A nanobody against a mixed polar and greasy patch: a case study in side-chain choice

The target is a putative ATP-dependent zinc protease domain-containing protein from the DPANN group of archaea. The site combines several kinds of chemistry. A helix offers K35, V38, D39 and L41; a loop follows with N42, L43, G44, P45 and V46; strands supply I47, T48, S49, E60, R61, P62, V81 and A82, with D83 just beyond. A binder must therefore cover nonpolar surface while satisfying charges and exposed backbone. Every structure here is modelled, and every verdict on binding is computed, not measured.

Target sequence: MQERVVLGLTESILVGKLEVIARIDTGATSSSIDKALVDKLNLGPVITSKIIKSASGTKERPVIKAVIQLKNIEIEDEFTVADRSHMTYPVLIGQPILKKGQFLIDPLKEVKK

The binder is a nanobody, numbered sequentially along the chain shown. In its starting model, Q33 in CDR1 and N52 and R55 in CDR2 hydrogen-bond to the target's loop backbone. L99, A103 and F105 in CDR3 cover the helix and strands, and framework R45 forms a salt bridge with target E60. Each round below introduces one or two mutations into the running best, which at first is this design.

Starting binder: EVQLVESGGGLVQPGGSLRLSCAASGGDSSSYQTGWFRQAPGKEREFVAAINTRRGTTAYADSVKGRFTISADNSKNTAYLQMNSLKPEDTAVYYCAKLNSGAGFDWGQGTLVTVSS

The predicted pose of the binder on its target:
Amino acid sequence: MQERVVLGLTESILVGKLEVIARIDTGATSSSIDKALVDKLNLGPVITSKIIKSASGTKERPVIKAVIQLKNIEIEDEFTVADRSHMTYPVLIGQPILKKGQFLIDPLKEVKK
Amino acid sequence: EVQLVESGGGLVQPGGSLRLSCAASGGDSSSYQTGWFRQAPGKEREFVAAINTRRGTTAYADSVKGRFTISADNSKNTAYLQMNSLKPEDTAVYYCAKLNSGAGFDWGQGTLVTVSS
């Protein structure tokens, strides 16, 4: 029973009891979650911040812990909080979660529905 | 836009106590994450404590666990930081912060805490 679970480029996940579609991003060094979803589920509190530097200046993003269920695996990890209201998916799953779950990535895998 | 006003800072001897207050007015009614950060001279601002005012859940930096307690009074839109067993290392400007609708922070002006014998 050492099969590693295969993920596509997007996956259905549970955050609390709410099902959402998350982007799977092997290039992201952290996971992120939309502020609106944090508010809806009353996630938090903030446990630290991350400094994000860009050409337009320095931004300080909040960080929370949250528990998700991904392919029937429950994972607790840190998420940066961001305004993802203009993004297709409210959650981005980055390298730390992918490592914790020991996932493999298959870009040809499609999300049901 | 939210206005955050800190108060309660001052000079105290090691082992002493202070209570900081952060009163909020105006701003985004959906903002419920309130916290404290501090910045000592020549250092980067660091997280101290936070509370989710809807649930009452809290988080603390390891350096202050067991000595500091964050709380909130929702009827007054005010958060508090009770600081006990203060050490010289706690000397800093303490900033109140609230998570804003743009997923950043709104900051207060800061209140100075000096712990010195």

1. Probably, the CDR3 mutations A103→Y and F105→L together leave the binder holding the target far less tightly, so the running best stands. Binder A103 had packed against target K35, V81 and A82, and F105 against V46, S49, E60 and P62. With both changed, the model no longer places the binder reliably. Tyrosine is much bulkier than alanine, and leucine lacks phenylalanine's aromatic ring; either change could contribute, and the pair cannot separate them.

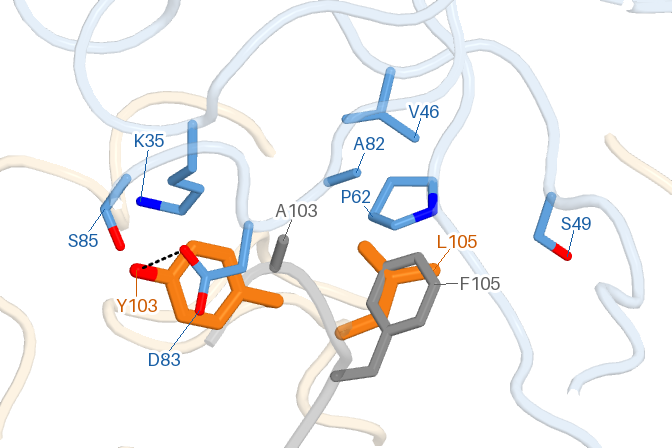
The A103→Y and F105→L mutations near target residues K35, V46, P62 and A82, with the old side chains in gray, the new ones in orange and the target's residues in blue. Only one of the repeated predictions is pictured each time, with dashes for its possible hydrogen bonds; the text goes by what most predictions agree on, which may be fewer bonds.

2. Relative to the running best, T34→I in CDR1 plus S101→A in CDR3 is predicted to strengthen the association with the target, and the pair is carried forward. Binder residue 34 has no steady target contact before or after, and residue 101 only grazes target K35 in both versions. The contacts therefore do not explain the gain, nor say which mutation brings it.

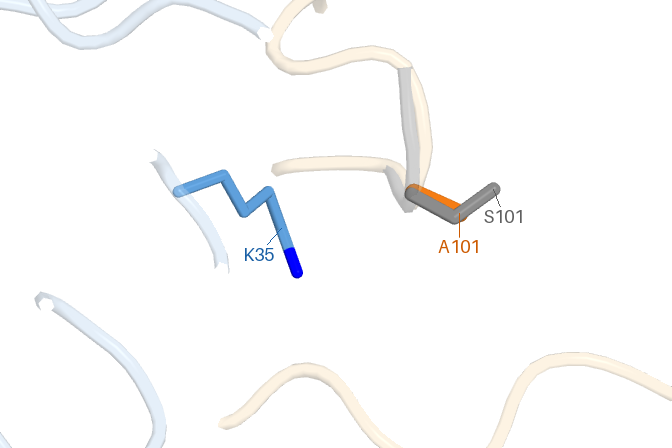
The S101→A mutation beside target K35.

3. Engineered into the running best, the R54→K and A103→G mutations are predicted to leave binding about the same, and they are not kept. In CDR2, binder K54 still packs on target N42, as R54 did; both side chains are long and positively charged, which may be why the exchange is tolerated. In CDR3, A103 had packed on target V81, A82 and D83, whereas G103 makes only glancing contact there and with K35 and P62.

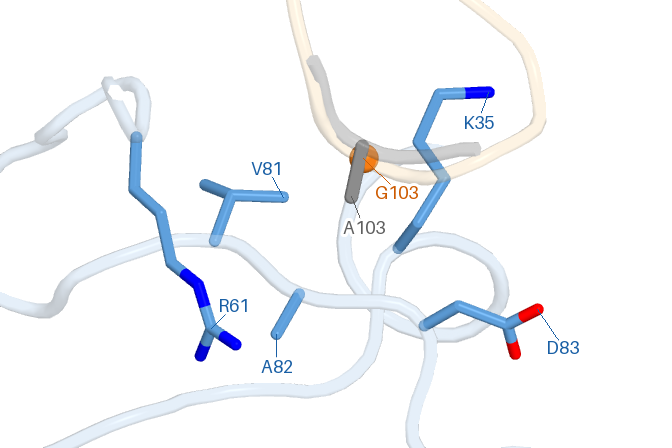
The A103→G mutation near target residues K35, R61, V81, A82 and D83.

4. It is the A59→V, N100→E variant whose binding to the target is assessed here, and that binding is predicted to be far weaker than that of the running best, which is retained. Binder A59, in CDR2, had packed on target I47, while N100, in CDR3, had only grazed K35. The model finds no dependable placement for the double mutant. Valine's extra bulk may be unwelcome at 59, but glutamate's charge should, if anything, attract K35, so the contacts leave the loss largely unexplained.

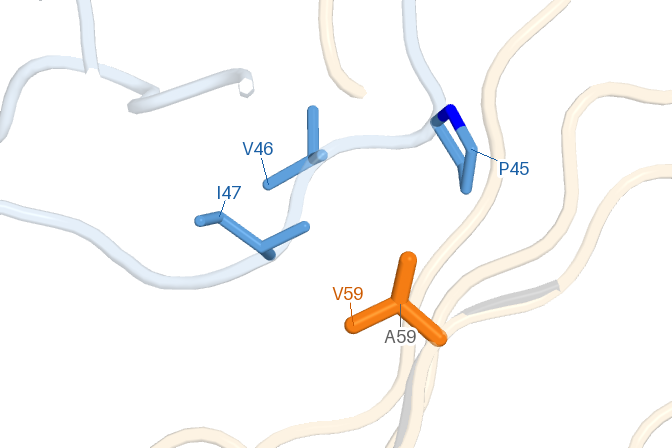
The A59→V mutation near target residues P45, V46 and I47, with the variant laid onto the earlier design's pose.

5. Where A50→G in CDR2 and F105→W in CDR3 are made, this binder's predicted affinity climbs, and both mutations are carried forward. Binder A50 had packed on target V46; G50 just skims P45 and V46. F105 had packed on S49 and P62; W105 covers V46, E60 and P62 and hydrogen-bonds to S49. Tryptophan's larger aromatic surface, with its capacity for a hydrogen bond, plausibly suits this mixed patch, though the gain belongs to the pair. Elsewhere, binder Q33 gives up its packing on target P45.

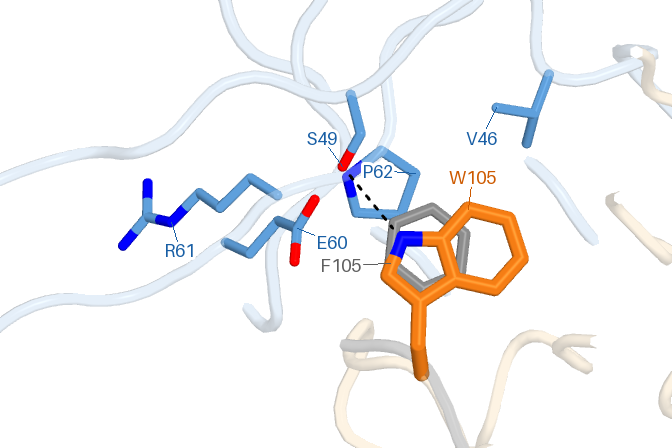
The F105→W mutation near target residues V46, S49, E60, R61 and P62.

6. Binding affinity following Q33→F and N100→E turns out, by prediction, much lower, and the running best stays in place. In CDR1, binder Q33 had hydrogen-bonded to the backbone of target L43 and V46 and packed on V46; N100 in CDR3 had merely grazed K35. The model gives the double mutant no trustworthy pose, so its new contacts cannot be read. Nor can the loss be assigned to either mutation.

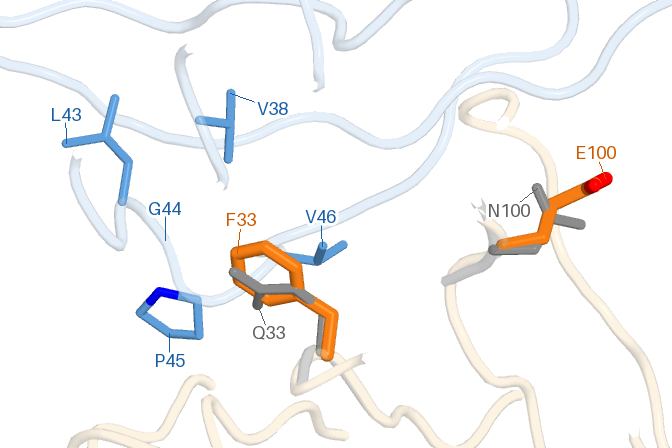
The Q33→F and N100→E mutations, with target residues V38, L43, G44, P45 and V46 drawn.

7. Probably, the CDR3 mutations L99→F and G102→K leave the binder gripping the target less tightly, and neither is kept. Binder L99 had packed on target K35 and P62; F99 keeps both contacts and adds V81. G102 had brushed D83, but K102 finds no steady partner, despite carrying the opposite charge to that aspartate. The contacts lost are too slight to account for the result.

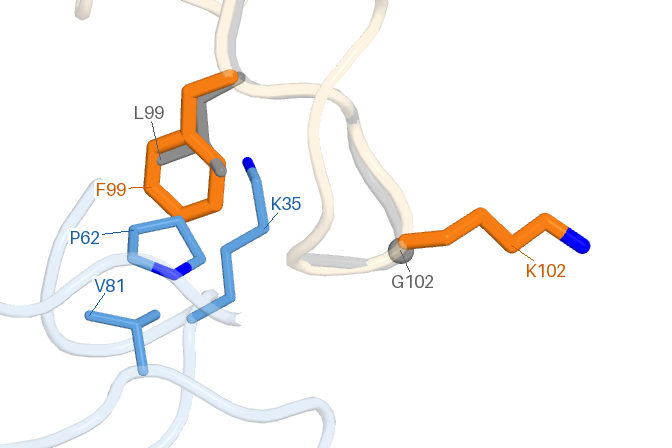
The L99→F and G102→K mutations near target residues K35, P62 and V81.

8. Relative to the running best, I51→Y in CDR2 with N100→Y in CDR3 is predicted to weaken the association with the target severely, so the earlier design continues. Binder I51 had made slight contact with target P45, and N100 with K35. The double mutant has no reliable modelled pose. Both new side chains are larger than the old ones, so crowding is a possible cause, but the pair does not show where.

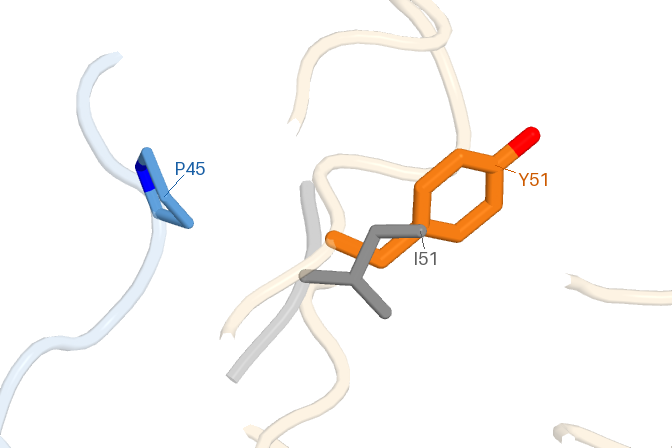
The I51→Y mutation beside target P45.

9. Engineered into the running best, the CDR3 mutations N100→W and A103→N are predicted to loosen binding to the target greatly, and they go no further. Binder W100 grazes target K35 much as N100 did. A103 had packed on K35, V81 and A82, whereas N103 only skims E60, R61, A82 and D83. Binder W105 also loses its hydrogen bond to S49. A polar asparagine may suit the nonpolar V81 and A82 poorly, though N100→W could share the blame.

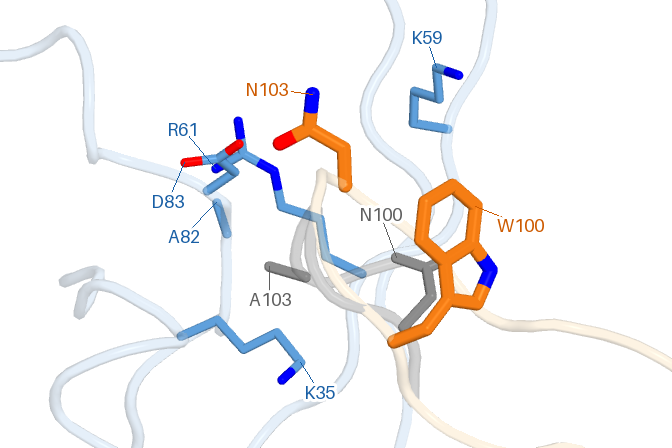
The N100→W and A103→N mutations near target residues K35, K59, R61, A82 and D83, with the old binder laid onto the new pose.

10. It is the G50→M, N52→R variant whose binding to the target is assessed here, and that binding is predicted to be far weaker than that of the running best, which remains. In CDR2, binder M50 packs on target P45 and V46, which G50 had only brushed. N52 had hydrogen-bonded to N42 and to the backbone of L43 while packing on P45; R52 just packs on N42. Nearby, binder Q33 shifts its packing from V46 to P45, F47 loses V46 and R54 loses N42. Replacing a compact amide with a long charged chain may disrupt this loop contact, but M50 arrives at the same time.

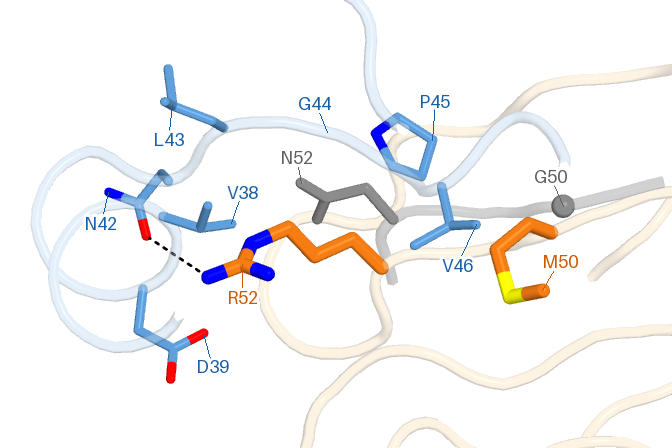
The G50→M and N52→R mutations near target residues N42, L43, G44, P45 and V46.

11. Where R54→H and T58→N are made in CDR2, this binder's affinity is predicted to be about the same, and the running best is unchanged. Binder R54 had packed on target N42, which H54 touches only lightly. Residue 58 brushes P45 either way. Both mutations exchange one polar side chain for another, which may be why little changes.

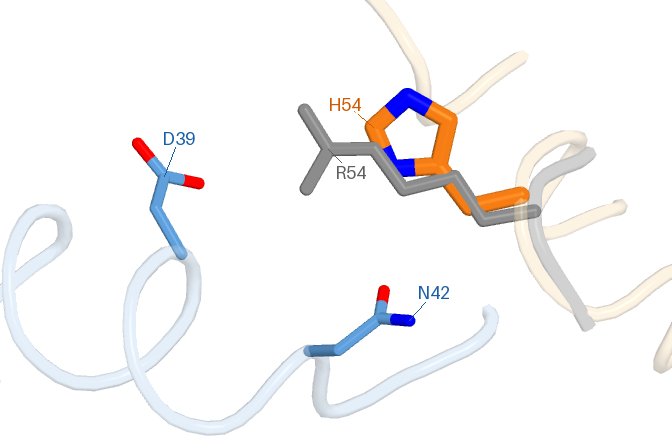
The R54→H mutation near target residues D39 and N42.

12. Binding affinity following R55→Y in CDR2 and L99→D in CDR3 turns out, by prediction, roughly unchanged, and the pair is set aside. Binder R55 had packed on target N42 and hydrogen-bonded to its backbone; Y55 packs there and hydrogen-bonds to N42. L99 had packed on K35 and P62; D99 instead forms a salt bridge with K35 but lies close to D39, a like charge. That attraction and repulsion may offset each other. Around them, binder S31 gains a hydrogen bond to K35, Y32 gains one to the backbone of L43 and Q33 packs on P45, while N52 loses its hydrogen bond to N42 and R54 its packing there.

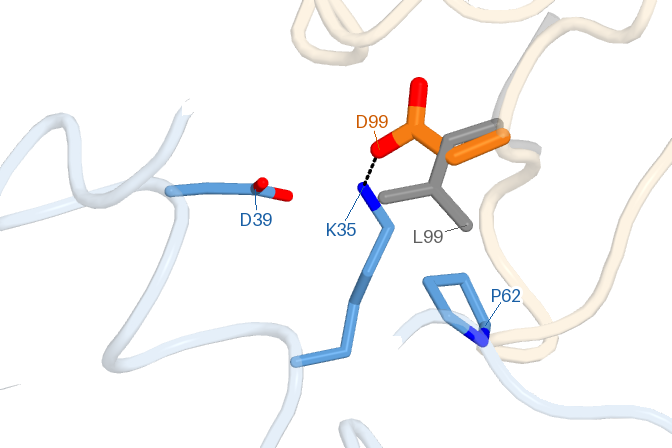
The L99→D mutation near target residues K35, D39 and P62.

13. Probably, the A101→P mutation in CDR3 leaves the binder holding the target about as tightly, and A101 is retained. Both side chains are small and nonpolar, and each only grazes target K35, consistent with the small effect.

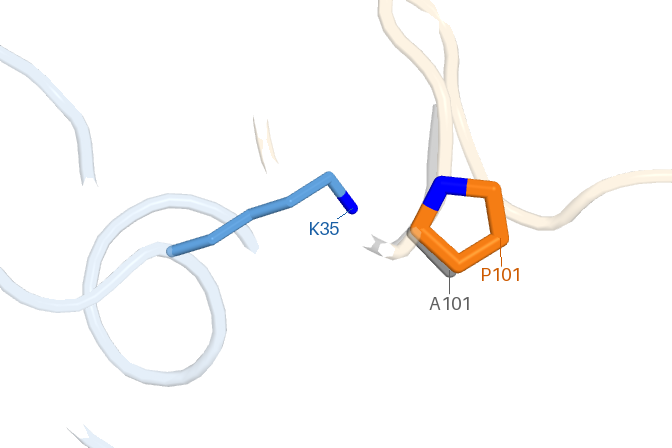
The A101→P mutation beside target K35.

14. Relative to the running best, Q33→N in CDR1 is predicted to strengthen the association with the target, and this single mutation is carried forward. Binder Q33 had hydrogen-bonded to the backbone of target L43 and V46 and packed on V46; N33 keeps the L43 bond and the packing. Binder Y32 gains a hydrogen bond to the backbone of L43, R54 gains one to the backbone of D39, and N52 packs on G44. In exchange, N52 loses its hydrogen bonds to N42 and the L43 backbone, and R54 its packing on N42. The shorter amide may let neighbouring residues settle differently.

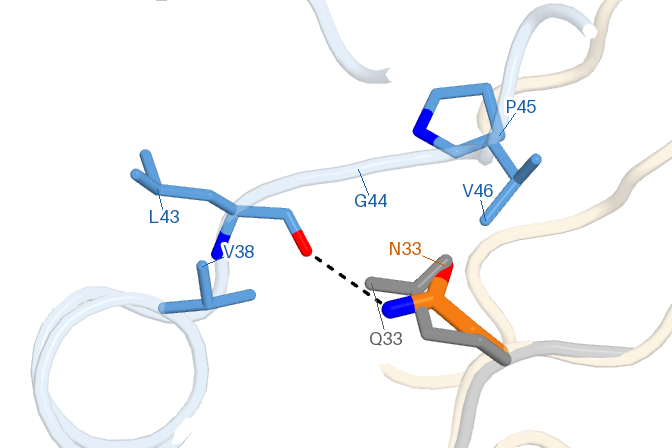
The Q33→N mutation near target residues V38, L43, G44, P45 and V46.

15. Engineered into the running best, the N33→L and W105→F mutations are predicted to tighten binding to the target, and both are carried forward. Binder N33 had hydrogen-bonded to the backbone of target L43 and packed on V46; L33 keeps only the packing. W105 had packed on V46, E60 and P62 and hydrogen-bonded to S49; F105 packs on all four. Nonpolar leucine against nonpolar V46 is a plausible source of benefit, but the two mutations are not separated.

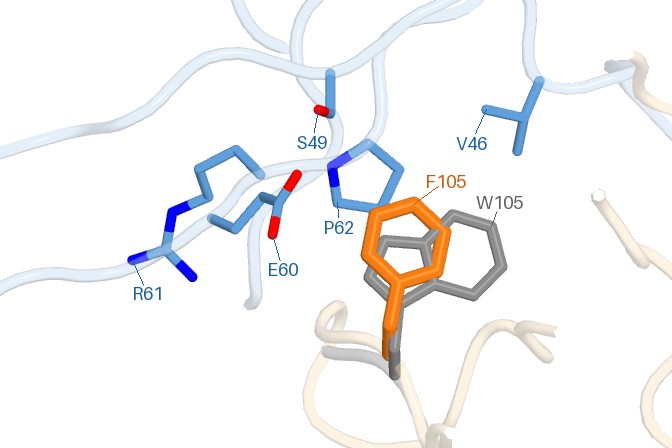
The W105→F mutation near target residues V46, S49, E60, R61 and P62.

16. It is the A103→F variant whose binding to the target is assessed here, and that binding is predicted to be far weaker than that of the running best, which is kept. Binder A103 had packed on target K35, V81 and A82; F103 packs on K35, A82 and D83. Here the mutation stands alone, so the loss is its own. Phenylalanine is probably too bulky for a place that alanine fills.

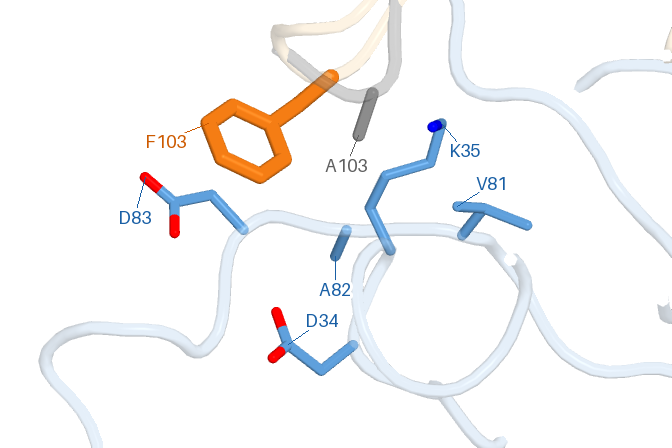
The A103→F mutation near target residues K35, V81, A82 and D83.

The overall best is the design from round 15, predicted to bind far better than the starting one. It differs from the start by Q33→L, T34→I, A50→G and S101→A; position 105 has returned to phenylalanine.

Final binder: EVQLVESGGGLVQPGGSLRLSCAASGGDSSSYLIGWFRQAPGKEREFVAGINTRRGTTAYADSVKGRFTISADNSKNTAYLQMNSLKPEDTAVYYCAKLNAGAGFDWGQGTLVTVSS

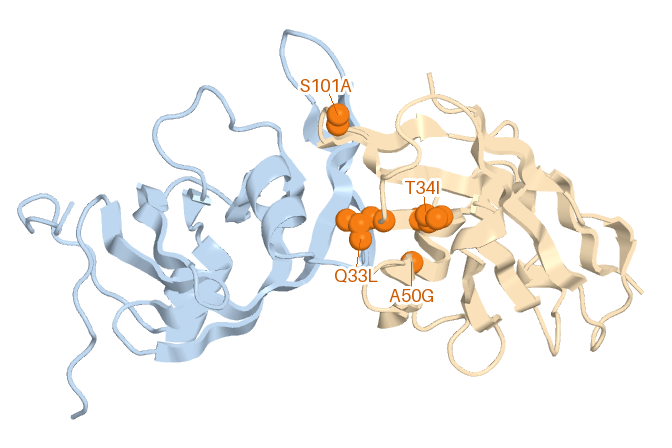
The whole final complex, with the target in pale blue, the binder in pale orange and the side chains that differ from the start as orange spheres.

What this target wants from a binder, as far as the predictions favor it, is a snug nonpolar centre with polar support around it. At binder position 103, facing target K35, V81 and A82, they favor alanine. Glycine is tolerated alongside R54→K, phenylalanine alone is very costly, and tyrosine and asparagine appear only in pairs that fail badly. Position 105 favors an aromatic side chain over V46, S49, E60 and P62: phenylalanine and tryptophan both appear in improved designs, while leucine occurs only in a failing pair.

At position 33, beside V46, asparagine improves on glutamine, and leucine belongs to the best design; phenylalanine was tried only in a losing pair. Position 99 suits leucine over K35 and P62, although aspartate is tolerated together with R55→Y. In CDR2, N52 and R55 meet the N42 to P45 loop with hydrogen bonds, and position 54 accepts arginine, lysine or histidine. Framework R45, paired with E60, and Y32, near D39, look useful but were never varied.

The main things to avoid are bulk or added polarity at 103 and, more tentatively, changes at N100: glutamate, tyrosine and tryptophan there all accompany large predicted losses, but never alone. More contact is not a reliable guide either, since M50 and F99 both gain contacts in variants predicted to bind less well.